# Mutating a nanobody against a DUF1150 family protein

The target is a DUF1150 family protein from Alphaproteobacteria.

Target sequence: MNTPFERFSPDQFAALGVDRLAYVRPAIVDGCNVYTIHNADGNKIGMMAERDIAFAAVKQHDMEPVSVH

Starting nanobody, numbered sequentially along the chain: QVQLQESGGGSVQPGGSLTLSCAASGYIDNILAMGWFRQAPGKENEGVAAIFADTGRTTYADSVKGRFTISRDNAKDTVYLRMNSLKPEDTAIYYCASKSVPEGTDGVPDYWGQGTQVTVSS

Folding the sequences together gives this model.
């Protein structure tokens, strides 16, 4: 049906529980270095000053943290 | 920005074993998770197994639990799917996929390999 270059339904990863991940990305907000937290769909769901604090917050919400650039 | 190459497919009798490999290249530091999906002729895509990039946690579809194992190498650029106790209903094209964050964007696209055929028949 679909070619390898078309996205399969996003729900396929969700059925495997990957929707419970959050990624932590360095960013500059109002001139400050911070770490933004995003859900598996790319929506920003939080922000912390330190990467380790962001990771801890993600784990406290029963999500899997992943660092990205 | 992520390129995926599957290998290891083939034909096997019921009860047999195969191990699939998926090599990732490109911006592999931004891979959030990698997984295996399959599509049998005339059927929708089905998730098989996934592994998280940092923690190494694994998940499986109920239909393959106890028979399939996903793993990765220490360099985290290759994932494997060890398939044991194969059944005819496991016959499908198996695709490696990654959920990744491309450089310079806020999207989280999925990247897909070309697929490798697994056939389980007498």
């Amino acid at each position: 049906m679909n070619t390898p270059f078309e996205r399969f339904s996003p729900d396929q990863f969700a059925a495997l529980g990957v929707d419970r991940l959050a990624y932590v990305r360095p960013a500059i907000v109002d001139g400050c270095n911070v770490y933004t937290i995003h859900n598996a769909d790319g929506n920003k769901i939080g922000m912390m000053a330190e990467r380790d604090i962001a990771f801890a917050a993600v784990k406290q919400h029963d999500m899997e943290p992943v660092s990205v650039h | 920005q992520v390129q995926l190459q599957e290998s290891g497919g083939g034909s096997v009798q019921p009860g047999g074993s195969l191990t699939l490999s998926c090599a990732a290249s490109g911006y592999i530091d931004n891979i959030l998770a990698m997984g295996w999906f399959r599509q049998a002729p005339g059927k929708e895509n089905e998730g098989v197994a996934a592994i998280f990039a940092d923690t190494g946690r694994t998940t499986y579809a109920d239909s393959v639990k106890g028979r399939f194992t996903i793993s990765r190498d220490n360099a985290k650029d290759t994932v494997y799917l060890r398939m044991n106790s194969l059944k005819p209903e496991d016959t499908a094209i198996y695709y490696c996929a990654s959920k990744s964050v491309p450089e310079g964007t806020d999207g989280v696209p999925d990247y897909w390999g070309q697929g490798t055929q697994v056939t389980v028949s007498s």

All structures and binding effects described here are computed predictions, not experimental measurements.

## Step 1: F to V at position 52, D to S at position 106

With F to V at position 52 and D to S at position 106, the nanobody is expected to be a stronger binder than the starting design. In CDR2, V52 reaches the same target residues as the larger ring: V18, L21 and E64. Nearby, binder R57 gains a hydrogen bond to the backbone of target G17. Position 106, in CDR3, makes no lasting contact before or after. A better fit at 52 is plausible, but neither mutation is tested alone. The pair becomes the baseline.

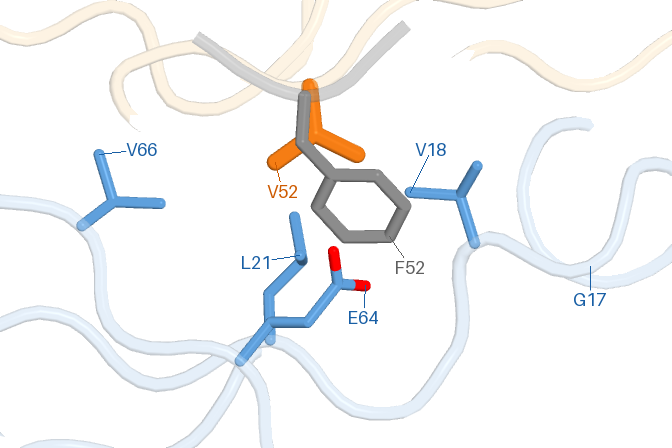
F to V at position 52 near target V18, L21 and E64, with the old side chain gray, the new one orange and target residues blue. Here and below, any dashes link polar atoms that lie close in one sampled model; only those that persist from model to model count as bonds in the text.

## Step 2: L to W at position 32, A to V at position 33

The predicted effect of L to W at position 32 with A to V at position 33 is strongly negative. In the baseline, these CDR1 residues lie against the target, L32 at Y23 and V66, and A33 at F13. The mutant cannot be placed reliably, so its contacts are unknown. Both side chains grow, which suggests crowding. The baseline stays.

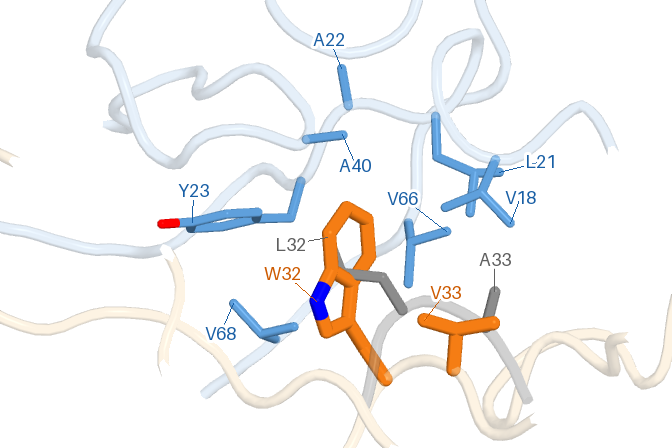
L to W at position 32 and A to V at position 33, with target V18, L21, Y23 and V66.

## Step 3: G to Y at position 35

Changing G to Y at position 35 makes the modelled interaction much weaker. G35, in CDR1, only grazes target F13, whereas tyrosine contacts F13, L16 and V18. The nanobody shifts, however: its A33 loses target F13, its F37 loses Q12, and its N30 loses a hydrogen bond to the H69 backbone. The ring probably needs more room than this site offers, and it is dropped.

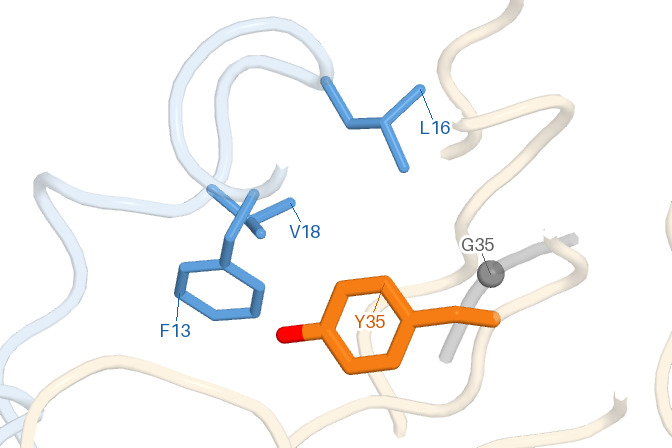
G to Y at position 35, with target F13, L16 and V18.

## Step 4: V to F at position 52, K to R at position 99

The design carrying V to F at position 52 and K to R at position 99 underperforms in silico by a wide margin. The restored F52 adds target G17 to its contacts, and R99, in CDR3, touches target V18 as well as F13. The binding position moves, and binder A33 and A50 both come away from F13. Extra bulk may displace these small residues, though the two mutations cannot be separated. The baseline keeps V52 and K99.

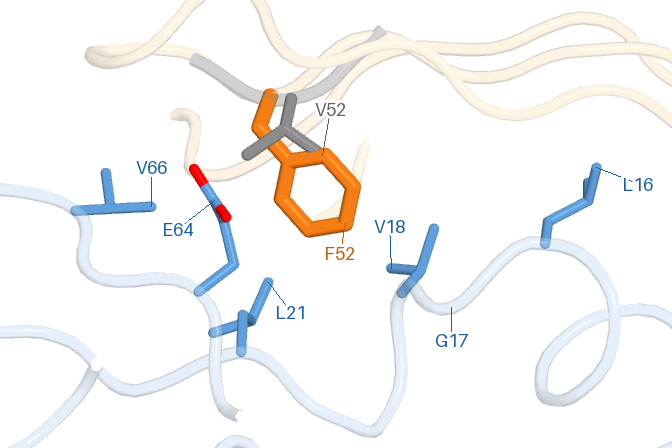
V to F at position 52, with target G17, V18, L21 and E64.

## Step 5: G to S at position 107

G to S at position 107 has a positive predicted effect. This CDR3 glycine brushes target D41 and G42, and serine brushes only D41, so the contacts do not explain the gain. Serine allows fewer backbone conformations than glycine and may steady the loop. S107 joins the baseline.

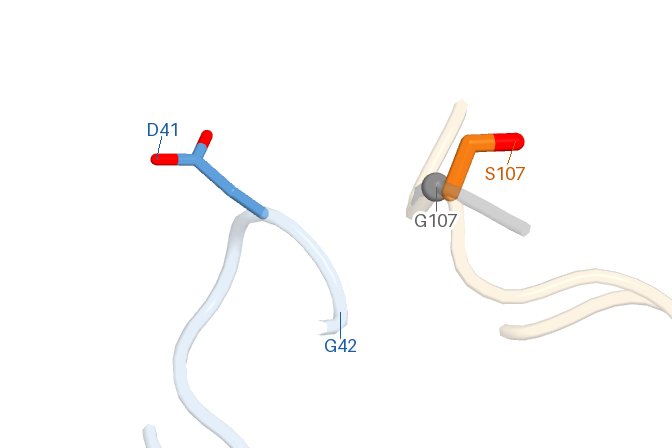
G to S at position 107, with target D41 and G42.

## Step 6: V to F at position 101

After V to F at position 101, the nanobody is expected to be a much weaker binder. V101, in CDR3, rests against target Y23, and the mutant has no dependable bound structure to compare. A likely reading is that the space beside Y23 suits a compact side chain better than a second ring. V101 is retained.

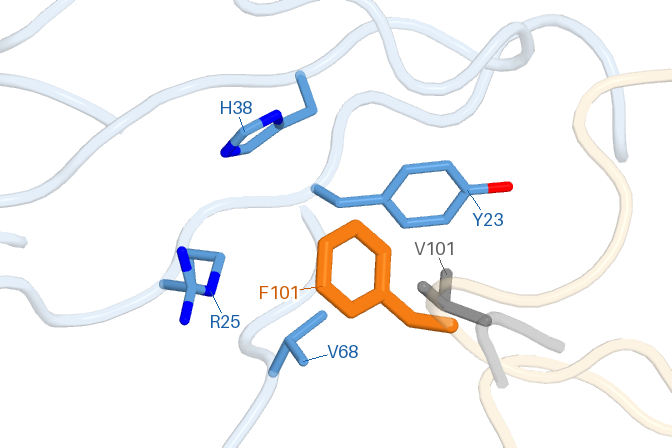
V to F at position 101, with target Y23, R25, H38 and V68.

## Step 7: K to Y at position 99

The modelled interaction gets far weaker with K to Y at position 99. Tyrosine preserves lysine's contact with target F13, reaches A40 and hydrogen-bonds to its backbone. Meanwhile, binder V108 loses target A40, and binder N30 loses its hold on target V68 and H69. The new bond seems not to repay the disturbance elsewhere, and the mutation is discarded.

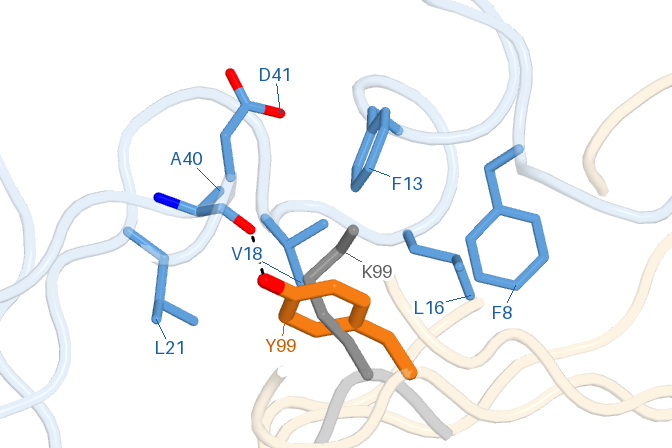
K to Y at position 99, with target F13, V18 and A40.

## Step 8: K to H at position 99

K to H at position 99 also underperforms heavily in silico. Histidine likewise keeps target F13 and bonds to the A40 backbone, but hydrophobic contacts lapse: binder L32 with target L21, A33 with F13, and V52 with V18. Both ring substitutions suggest that lysine's slender, flexible chain is easier to accommodate here. K99 stays.

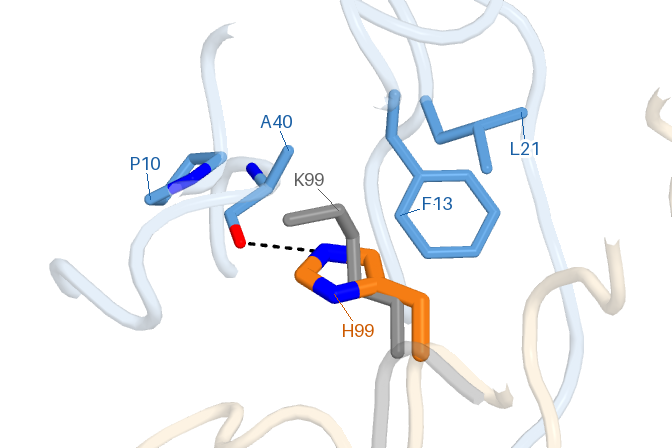
K to H at position 99, with target F13, L21 and A40.

## Step 9: D to G at position 29, G to L at 35, T to E at 59, V to S at 101

Together, D to G at position 29, G to L at 35, T to E at 59 and V to S at 101 have a large negative predicted effect. In the baseline, binder D29 touches target H69, G35 lies near F13, T59 bonds to the L16 backbone, and V101 meets Y23. No trustworthy complex emerges for the mutant. Leucine at 35 could crowd the site as tyrosine appears to, but any of the four may contribute. None is kept.

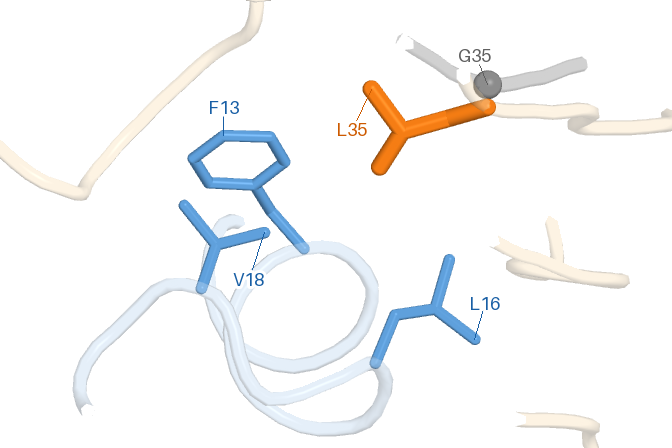
G to L at position 35, with target F13, L16 and V18.

## Step 10: L to I at position 32, T to D at position 55

A far weaker binder is expected from L to I at position 32 with T to D at position 55. Baseline L32 sits among target L21, Y23 and V66, while T55, in CDR2, hydrogen-bonds to target E64. The mutant's placement is uncertain. Aspartate might be repelled by E64, and isoleucine, which branches closer to the backbone, might fit less well than leucine. The baseline is unchanged.

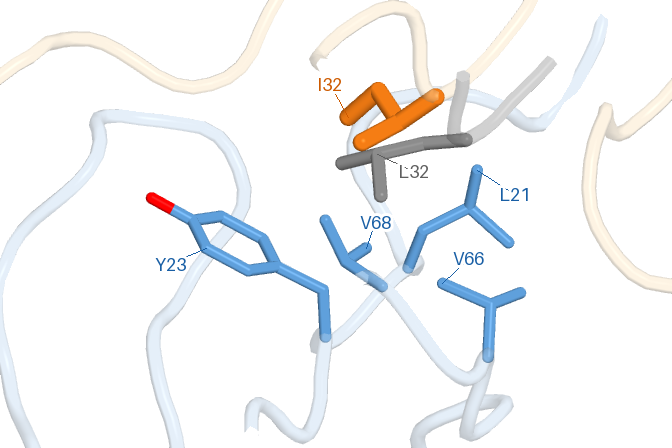
L to I at position 32, with target L21, Y23, V66 and V68.

## Step 11: T to N at position 59

With T to N at position 59, the modelled interaction gets weaker. This CDR2 residue keeps its hydrogen bond to the backbone of target L16 and now also leans against that residue. Binder A50 gains contact with L16 too, while binder L32 loses target L21. These mixed changes give no clear explanation. T59 remains.

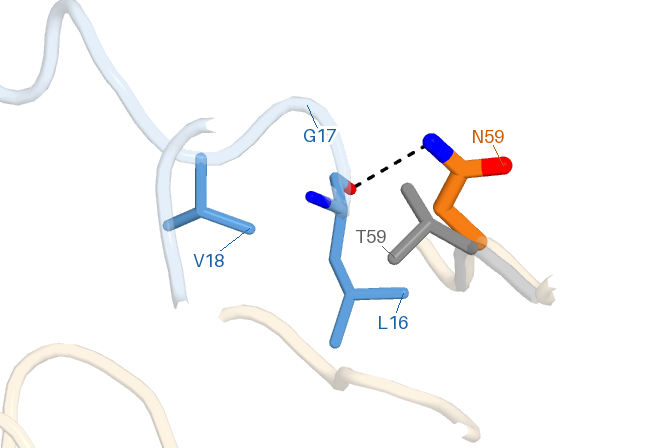
T to N at position 59, with target L16, G17 and V18.

## Step 12: R to K at position 57

The predicted effect of R to K at position 57 is sharply negative. Arginine, in CDR2, forms a salt bridge with target E64 and a hydrogen bond to the G17 backbone. Lysine still touches E64 but makes neither polar link, and binder N30 and A33 also lose contacts. Charge alone appears insufficient: arginine's longer reach and broad guanidinium group probably let it serve both partners. The baseline keeps R57.

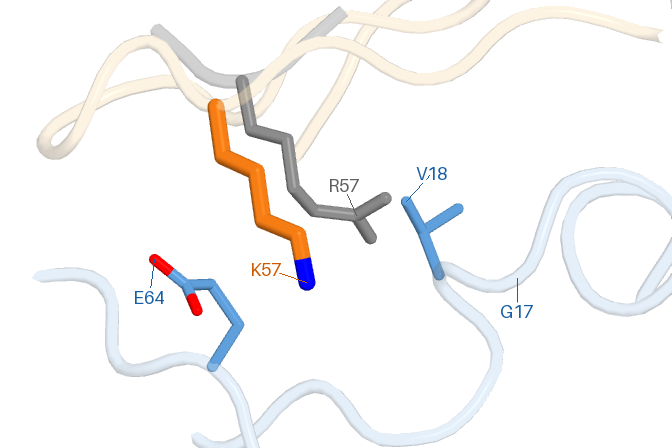
R to K at position 57, with target G17, V18 and E64.

## Step 13: A to G at position 53

The mutant with A to G at position 53 greatly underperforms in silico. This CDR2 alanine only skims target V66, and glycine is similarly marginal against E64, P65 and V66. Elsewhere, binder R57 loses its bond to target G17, and binder A33 loses F13. The cost may be indirect, with glycine loosening the loop that positions R57. The mutation is not carried forward.

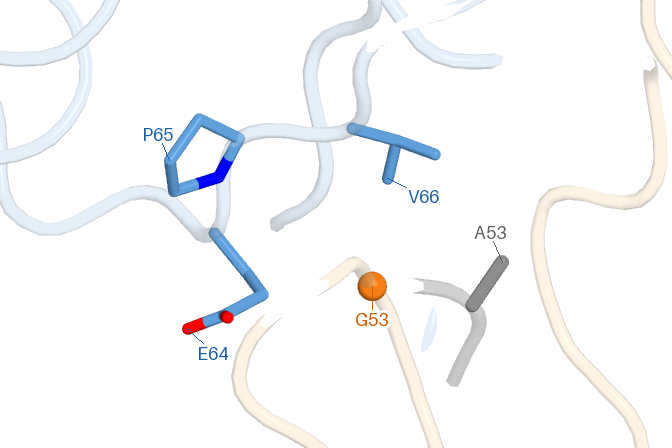
A to G at position 53, with target E64, P65 and V66.

## Step 14: S to V at position 106

S to V at position 106 makes the modelled interaction stronger. Serine lies against target G42, whereas valine hydrogen-bonds through its own backbone to target Y23. Since the side chain does not make this bond, the benefit may come from a changed CDR3 conformation. V106 enters the baseline.

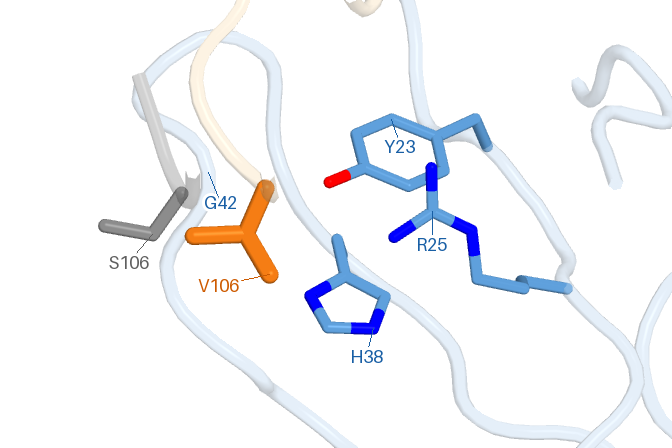
S to V at position 106, with target Y23, R25, H38 and G42.

## Step 15: D to E at position 29, N to D at 30, I to N at 31, R to Q at 57

Combining D to E at position 29, N to D at 30, I to N at 31 and R to Q at 57 is expected to give a much weaker binder. Baseline D29 and I31 hardly meet the target, but N30 touches target V68 and bonds to the H69 backbone, and R57 links target G17 and E64. The mutant's binding mode is unresolved. Glutamine cannot form the salt bridge, which fits step 12, although the CDR1 mutations may matter too. All four are dropped.

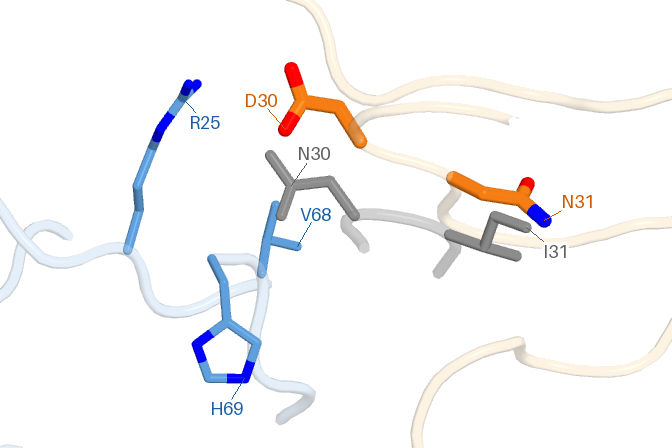
N to D at position 30 and I to N at position 31, with target R25, V68 and H69.

## Step 16: I to T at position 28, A to W at 53, T to S at 55, V to D at 106

With I to T at position 28, A to W at 53, T to S at 55 and V to D at 106, the design outperforms the baseline in silico. Position 28, in CDR1, has no stable contact either way, W53 grazes target V66 as alanine does, and S55 gives up the hydrogen bond to target E64. D106 keeps the backbone bond to target Y23 and adds a salt bridge with R25 and contact with G42. Target D11 now pairs with binder K99, though it also lies near the like-charged binder D110.

The new salt bridges may explain the gain, but no mutation is isolated. D106 has no steady contact in the starting design, so its role seems to depend on its surroundings, possibly S107. All four mutations are kept.

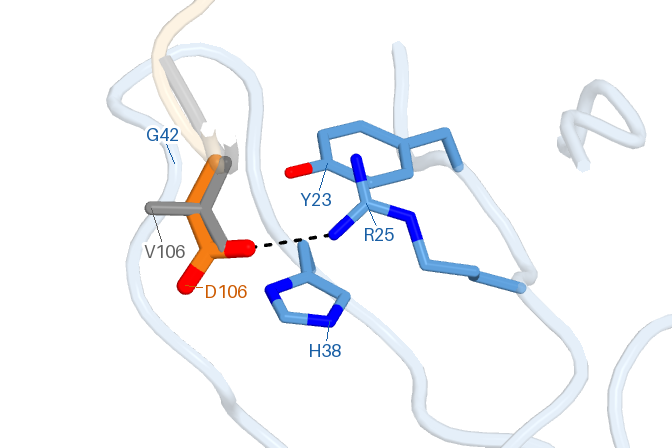
V to D at position 106, with target Y23, R25, H38 and G42.

## Step 17: A to M at position 33, D to F at 54, K to A at 99, V to F at 108

For A to M at position 33, D to F at 54, K to A at 99 and V to F at 108, the predicted effect is strongly negative. In the baseline, binder A33 and K99 touch target F13, and V108 touches Y23 and A40. Binder D54, in CDR2, forms a salt bridge with target R51, as K99 does with D11. The mutant yields no reliable arrangement. Removing those charges and enlarging two small side chains could each do harm. The baseline stands.

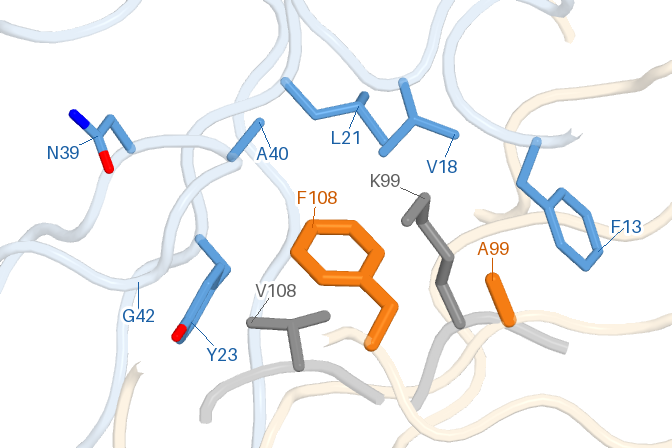
V to F at position 108 and K to A at position 99, with target F13, Y23 and A40.

## The resulting design

The best design comes from step 16 and is expected to be a far stronger binder than the start, with a confidently predicted interface. It carries I to T at position 28, F to V at 52, A to W at 53, T to S at 55 and G to S at 107. Position 106 is back to its original aspartate.

Final sequence: QVQLQESGGGSVQPGGSLTLSCAASGYTDNILAMGWFRQAPGKENEGVAAIVWDSGRTTYADSVKGRFTISRDNAKDTVYLRMNSLKPEDTAIYYCASKSVPEGTDSVPDYWGQGTQVTVSS

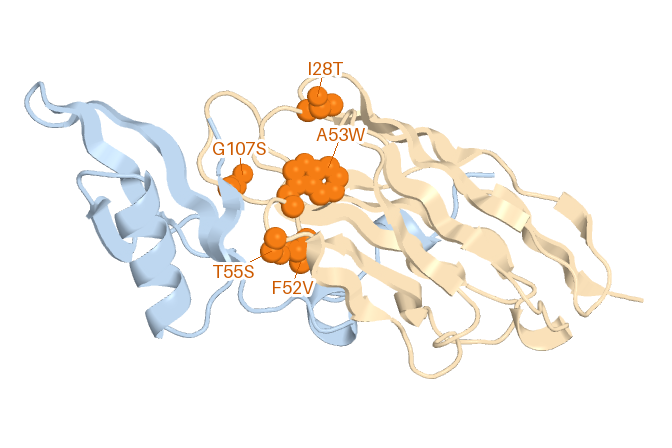
The final complex, with the target pale blue, the binder pale orange and side chains that differ from the start as orange spheres.

## What this target wants from a binder

The predictions favor modestly sized side chains against much of the target's hydrophobic surface. Binder A33, A50 and A97 meet target F13 alongside framework F37, with G35 leaving room. Binder L32, V52, V101 and V108 cover target V18, L21, Y23, A40 and V66, while framework Y95 and W112 meet target F5.

Around this core, the favored design has specific polar partners. Arginine at 57, linking target G17 and E64, lysine at 99, beside F13 and D11, and threonine at 59, bonding to L16, each beat the single replacements tried. Binder N30 bonds to target H69, and aspartates at 54 and 106 pair with target R51 and R25, though their separate contributions are untested. At 53 and 107, the predictions prefer a side chain to glycine, perhaps for loop stability.

They argue against rings at 35, 99 and 101 and, less directly, against extra bulk at 32, 33, 52 and 108. A large residue can be tolerated at the edge, as W53 is, but in the core, added contacts that displace existing ones tend to weaken predicted binding.